Side-chain swaps in a nanobody against the ribonuclease P protein

A phenylalanine on a helix, close to several lysines and just ahead of a short loop and a strand, is the most distinctive residue of this site. The target is the protein component of ribonuclease P from Pseudomonadota.

Target sequence: MSAEDFGFPDLYRLRTPAEYKNVFSNPVKSTDRYFTVLAINSPLPHPRLGLAIAKKAIKKAVARNRIKRTVRESFRLQKQQIVNIDIVVLARGDAANADVQILRKSLERHWLKLVDRCDSCS

Starting nanobody (VHH): QVQLQESGGGLVQPGGSLRLSCAASGGIDSSALYSWVRQAPGEGREWVSSILPEFGLTFYADSVKGRFTIARDNVKNTLYLLMDSLKSDDTAVYYCAKKSDDDDGGEYEHWGQGTQVTVSS

Folding the sequences together gives this model.
Amino acid sequence: MSAEDFGFPDLYRLRTPAEYKNVFSNPVKSTDRYFTVLAINSPLPHPRLGLAIAKKAIKKAVARNRIKRTVRESFRLQKQQIVNIDIVVLARGDAANADVQILRKSLERHWLKLVDRCDSCS
Amino acid sequence: QVQLQESGGGLVQPGGSLRLSCAASGGIDSSALYSWVRQAPGEGREWVSSILPEFGLTFYADSVKGRFTIARDNVKNTLYLLMDSLKSDDTAVYYCAKKSDDDDGGEYEHWGQGTQVTVSS
């Protein structure tokens, strides 16, 4: 993996429309001011992350890229504690201008909540 | 308290169309996930379609993709399932369900009573 591949292997990503769709079929949901986060049990022995950072919700590309980086880094640092769940993160408008430390705290709370709730995920 | 009420079911011939409605008496919660789920006789529940109203995102099971459309009308506080090109396999009771943030491990917290759709010649 070269330095330009930057931070997280394809193994830990939701890639296909089918993989994303499965998360929406019957997820556990956690919402705060900055994010809506959905999760379902993973069919794999590790977690996976999908992002839906819409231009409609977050107008500036710089803001969208900052949020994507923040979410991926938070997931990467916590994936040992994020057991076998598939996760989709949707950014809400207030995430655009929030400080990175606030976003990080928000995501950490979401990860913990989703892991706890997903013991009975379908 | 929160009440979801389905309507619009009925008997239709194969290839026909129906529009199901889900009236949300307390209004559509834009932060919730809403779904249509169906159950055929003797079968388990099958997810059909979902909408995230805040994000305008819609999702469909493979069995209905391209034939069914989920939509909402904020003026009427109603969700719709538009069903085209109906097949006998679509015969089921159709439920509208709502999921907010939940502490119960992924269960929908509110269900309607269901509306029967029967596709037969």

All structures and outcomes here were predicted by computation, and none was measured. Residues are numbered sequentially along each chain, not by an antibody scheme, which makes that phenylalanine target F24. Each variant was built on the best design up to that point, called the current lead. The first lead was the starting nanobody, which could not be placed on the target with confidence.

L33->K, in the binder's CDR1, was computed to be unfavorable. The swap put a flexible positive side chain in place of a hydrophobic one. Extra positive charge may suit such a basic target poorly, but neither design had a reliable pose against which to check that idea.

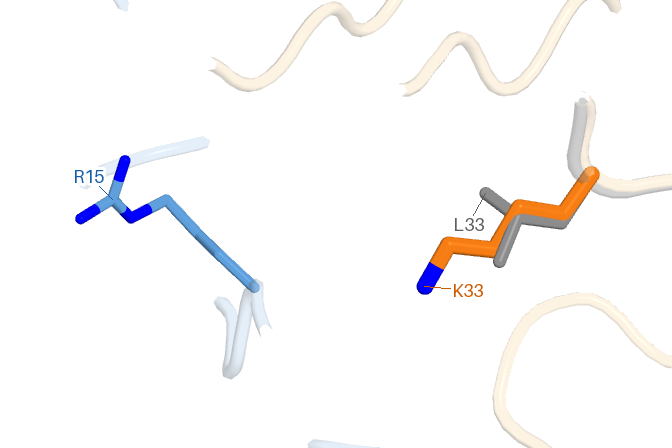
The L33->K swap near target R15, with the old binder laid onto the new pose, the old side chain in gray, the new one in orange and the target in blue. Throughout, dashed lines are the polar contacts of just the one model drawn; some don't hold up in repeat predictions, and the text doesn't count them.

L33->V, at the same position, also came out as unfavorable. Valine kept the hydrophobic character but was shorter and branched closer to the backbone. The binding mode remained uncertain, so a need for leucine's reach was only a guess, and L33 stayed.

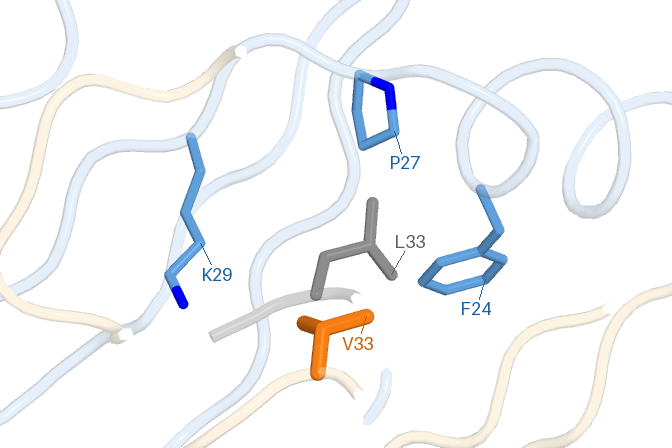
The L33->V swap with target F24, P27 and K29.

Pairing F59->I in CDR2 with K99->F in CDR3 was computed to be unfavorable. One position lost an aromatic ring, while the other gained one and gave up its charge. No trustworthy contacts emerged, and the two effects could not be separated.

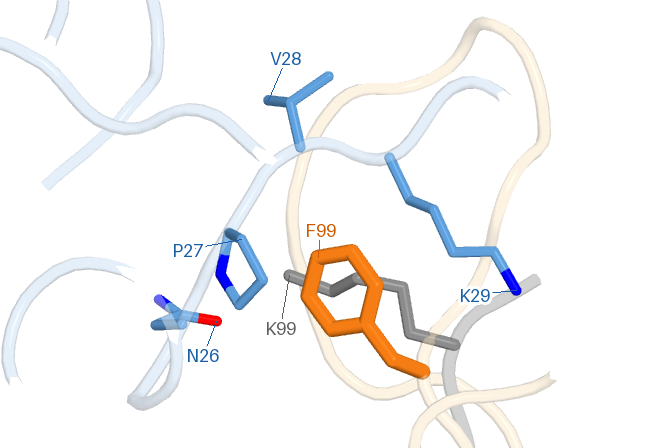
The K99->F swap beside target N26, P27, V28 and K29.

For the CDR2 swaps L52->D, F55->V and F59->Y together, the computed result was unfavorable. They made that region less hydrophobic by adding an acid, removing a ring and adding a hydroxyl. The complex was still unresolved, leaving no way to say which change mattered.

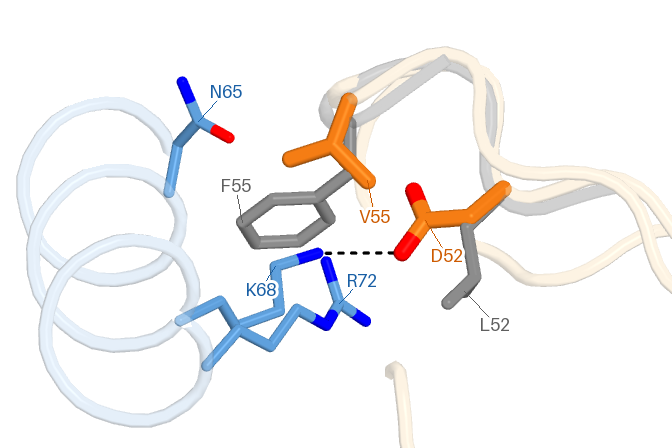
The F55->V and L52->D swaps with target N65, K68 and R72, the old binder laid onto the new pose.

F59->L alone was computed to be unfavorable. Leucine offered a nonpolar side chain without the flat face of phenylalanine, and again there was no dependable pose to explain the result.

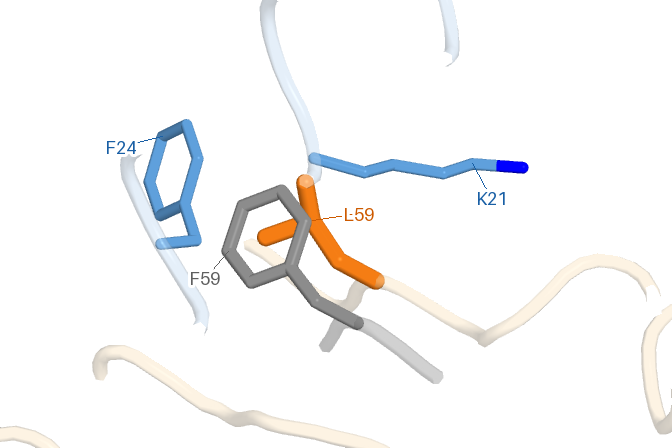
The F59->L swap next to target K21 and F24.

F59->Y alone was computed to be favorable. The nanobody now had a confident placement, with Y59 resting against K21 and F24 on the target helix. An aromatic ring suits both a neighboring phenylalanine and the hydrocarbon stem of a lysine, and the hydroxyl plausibly made the ring's tip more compatible with the polar surroundings of target K21. Since the earlier triple swap had included this tyrosine, its poor result pointed to L52->D, F55->V or both. The Y59 variant became the current lead.

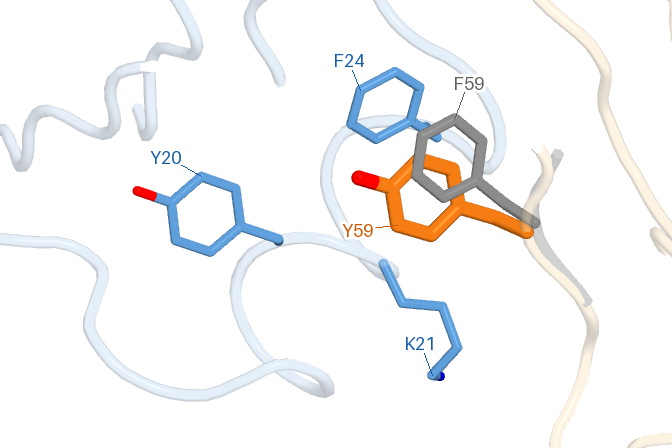
The F59->Y swap among target Y20, K21 and F24.

K99->L in CDR3 was computed to be strongly unfavorable. Binder K99 had formed hydrogen bonds to target N26 and the backbone of target P27, while also lying against that proline. Leucine's side chain cannot make such bonds, and the pose became uncertain. This lead apparently depended on the lysine's polar hold on the target loop.

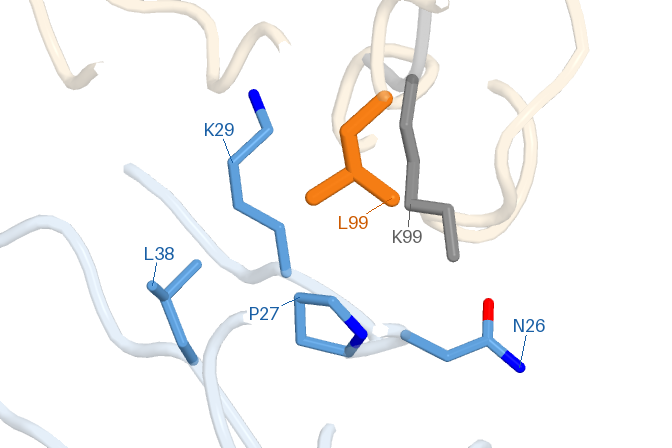
The K99->L swap with target N26, P27, K29 and L38.

With K99->V, the computed outcome was unfavorable. Valine likewise lacked the amino group that had reached target N26 and P27, and no reliable placement survived. The contacts did not explain why it cost less than leucine.

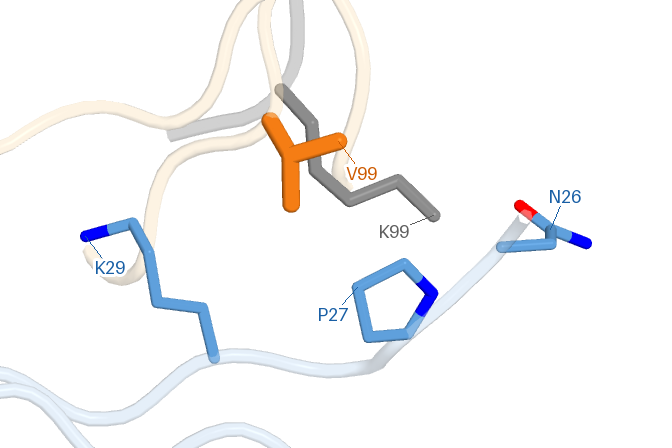
The K99->V swap near target N26, P27 and K29.

Combining E54->W in CDR2 with G105->T in CDR3 was computed to be strongly unfavorable. Binder E54 had formed a salt bridge with target R92, and G105 had only grazed target V28 and R117. The variant could no longer be positioned with confidence. Trading the charge pair for a bulky indole was a likely cause, although threonine may also have restricted a backbone shape that glycine allowed.

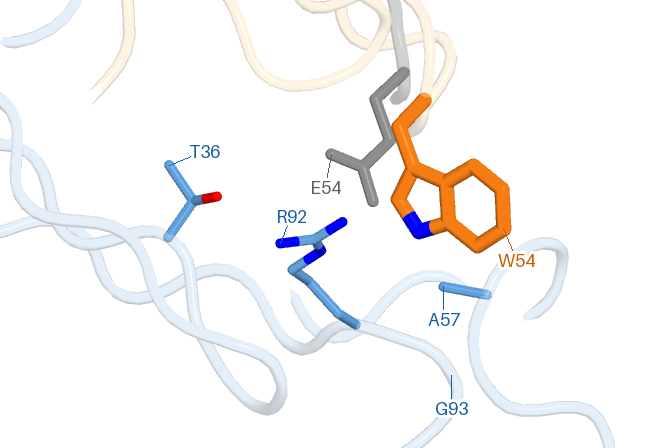
The E54->W swap with target T36, A57, R92 and G93.

Y59->F together with K99->G gave a strongly unfavorable prediction. The binder lost the hydroxyl from the ring beside target K21 and F24, along with the whole side chain that had engaged target N26 and P27. Both contact points were altered at once, so the loss of a defined pose could not be assigned to either.

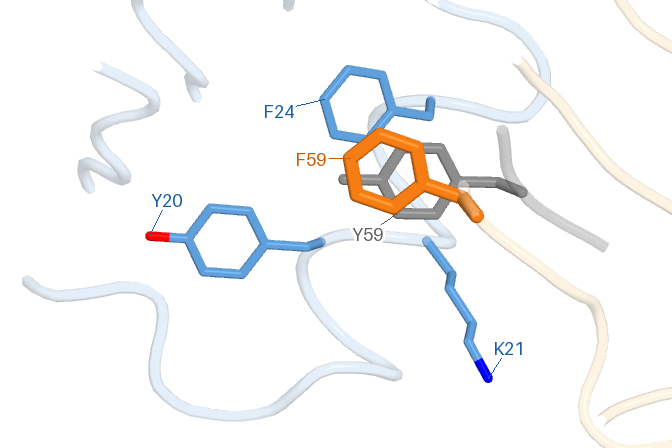
The Y59->F swap alongside target Y20, K21 and F24.

The variant carrying Y59->R and G105->Y was computed to be strongly unfavorable as well. Arginine replaced the ring against target F24 and brought a positive charge toward target K21. Tyrosine added bulk where glycine had just brushed target V28 and R117. Repulsion, crowding or both could have been why no convincing pose remained.

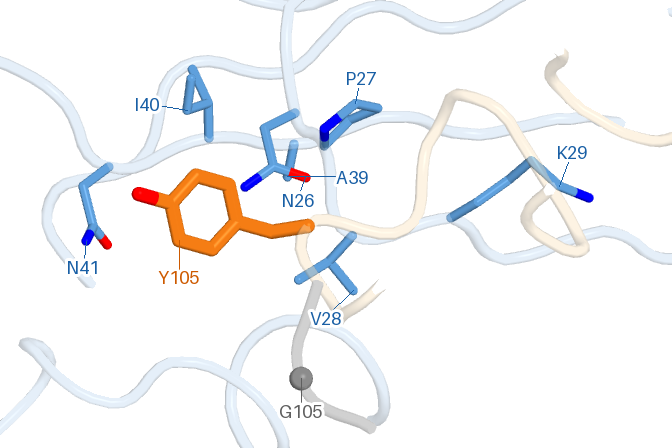
The G105->Y swap, with the variant laid onto the earlier design's pose, near target residues including N26, P27, V28 and K29.

S31->T in CDR1 was computed to be favorable. Binder residue 31 made a hydrogen bond through its backbone to target K29 both before and after, so the contacts did not account for the gain. Threonine's branched side chain may have steadied the loop. The swap joined Y59 in the current lead.

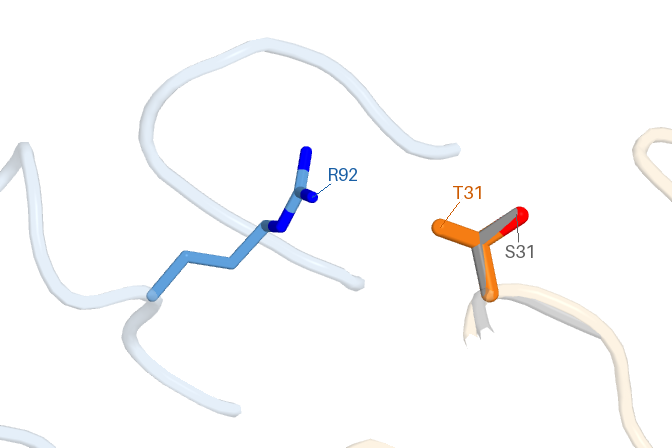
The S31->T swap with target R92.

In CDR3, S100->E, G106->D and E107->Q were together computed to be favorable. Binder position 100 stayed in marginal contact with target K29, position 106 lost a backbone hydrogen bond to target N26, and position 107 had no lasting partner in either form. Those contacts offered no reason for an improvement. The added net negative charge may have complemented the basic target at longer range, but no single swap could be credited. All three were carried forward.

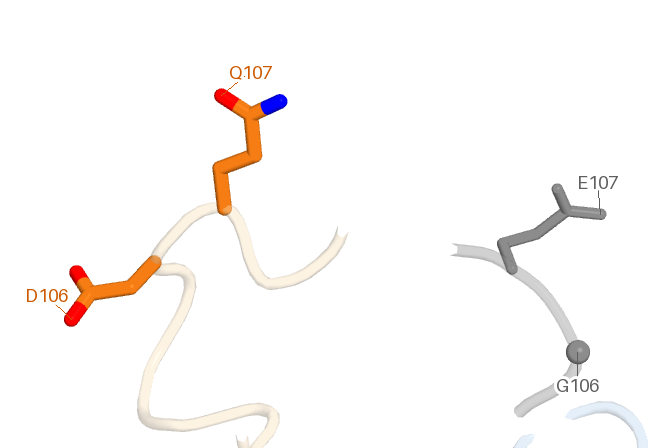
The G106->D and E107->Q swaps, with the old binder laid onto the new pose and no target residue near enough to draw.

Y59->F, now made by itself, was computed to be unfavorable. Phenylalanine still lay against target F24 but lost the contact that tyrosine had made with target K21. Because the pose survived and only a hydroxyl differed, the comparison was unusually clean. It suggested that the ring was enough for target F24, whereas the hydroxyl helped engage the lysine.

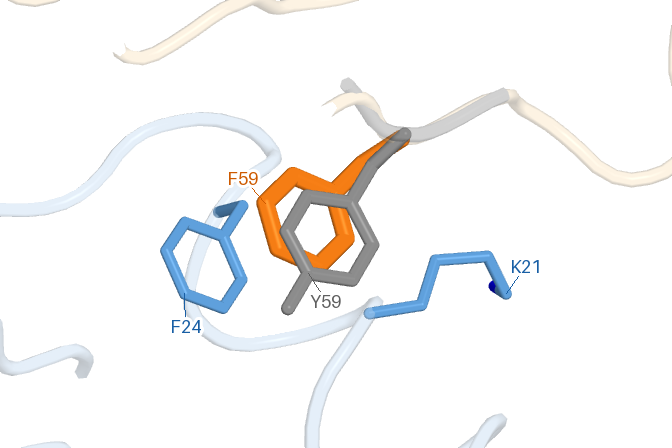
The Y59->F swap next to target K21 and F24.

For Y59->F combined with the CDR3 swaps D103->P and Y108->T, the prediction was unfavorable. Binder F59 again touched target F24 without reaching K21, and proline removed the salt bridge between binder D103 and target K113. Position 108 had no persistent contact either way. Binder Q107 gained packing against target R117, which apparently did not make up for the losses, and the current lead stood.

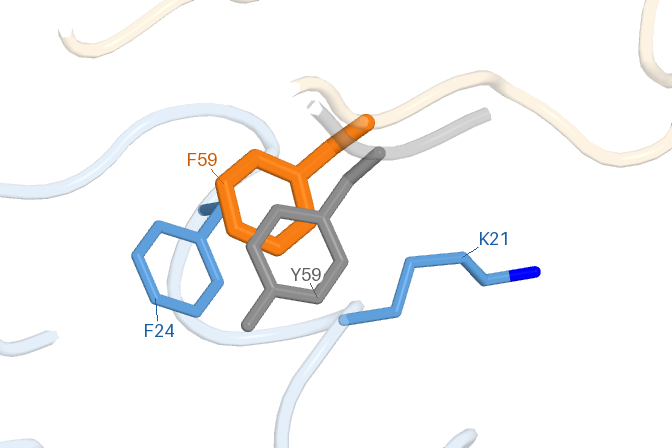
The Y59->F swap of this combination, shown with target K21 and F24.

P53->S in CDR2 together with K99->L was computed to be favorable. Neither residue at position 53 made a stable contact with the target. Leucine gave up the lysine's hydrogen bonds to target N26 and P27, and instead nestled against target P27 and K29. Elsewhere, binder L57 gained contact with target F24 and the backbone of binder D106 bonded to target R117, while binder L52 lost contact with target L90.

The same leucine had been very costly in an earlier lead, so its effect evidently depended on the surrounding sequence. Removing the proline may have let CDR2 settle differently, or the swaps adopted in between may have made the lysine's bonds dispensable. Once the pose was otherwise supported, a neutral side chain could plausibly sit beside target K29 more comfortably than another lysine. Neither swap was tested alone in this background, and both were kept.

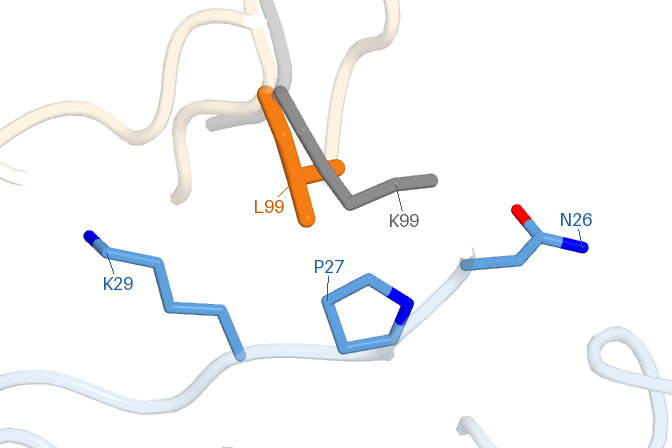
The K99->L swap beside target N26, P27 and K29.

F55->Q in CDR2 with D101->E in CDR3 was computed to be strongly unfavorable. Binder F55 had covered target T36, L90 and R92. Binder D101 had formed a salt bridge with target K29, touched target S30, and hydrogen bonded to both the side chain and backbone of target T31. After the swaps, the placement was no longer reliable. Glutamine probably made a poor substitute for the ring, and glutamate's extra methylene may have pushed the carboxylate out of its network, but either change could have been responsible.

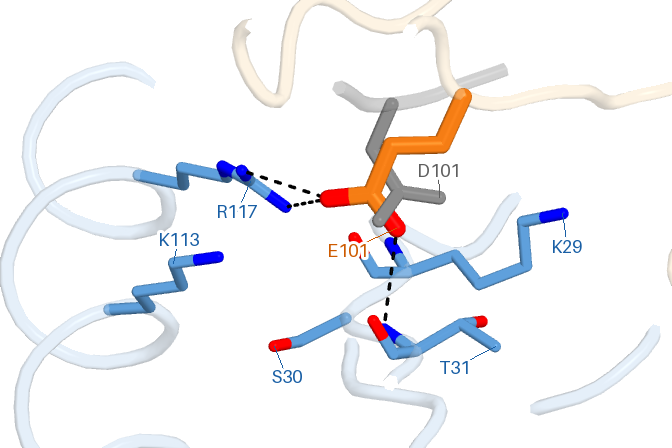
The D101->E swap with target K29, S30, T31, K113 and R117.

The best design overall carried S31->T, P53->S, F59->Y, K99->L, S100->E, G106->D and E107->Q. It was computed to be far more favorable than the start and had a confidently predicted interface.

Final sequence: QVQLQESGGGLVQPGGSLRLSCAASGGIDSTALYSWVRQAPGEGREWVSSILSEFGLTYYADSVKGRFTIARDNVKNTLYLLMDSLKSDDTAVYYCAKLEDDDDGDQYEHWGQGTQVTVSS

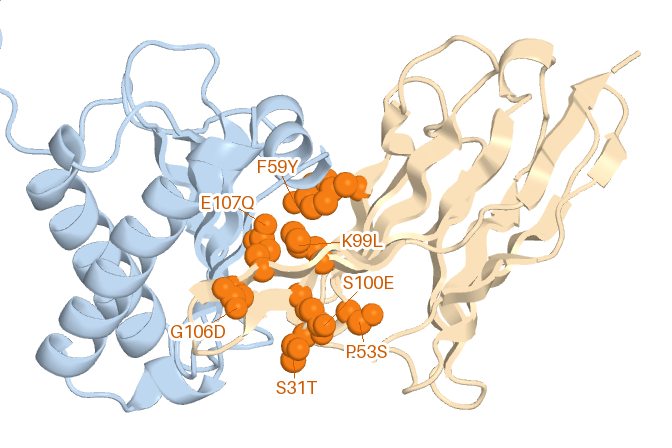
The whole final complex, with the target in pale blue, the binder in pale orange and the side chains that differ from the start as orange spheres.

On the target helix, the predictions favored aromatic and aliphatic side chains gathered around F24. Binder Y59 and framework W47 both met target F24 and K21, and binder L57 spanned target F24 and L90. Binder S50 bonded to the backbone of target F24, while framework D62 paired with target K21. Tyrosine at 59 was the best-supported preference, having beaten phenylalanine in two backgrounds.

Along the target loop and strand, the favored design set binder L33 and L99 against target P27 and the short acid D101 against target K29 through T31. Binder T31 and Q107 added hydrogen bonds to target K29, and the backbones of binder G105 and D106 held target R117. Around target R92, it used an acid at binder position 54 and an aromatic ring at 55.

The predictions argued against lysine or valine at binder position 33 and against giving up Y59. They also disfavored combinations that replaced E54, F55 or D101 or enlarged G105, though none of those swaps was isolated. Position 99 called for the most care: a hydrogen-bonding lysine was favored in the early lead, and leucine was favored only alongside S53 and the other accumulated swaps.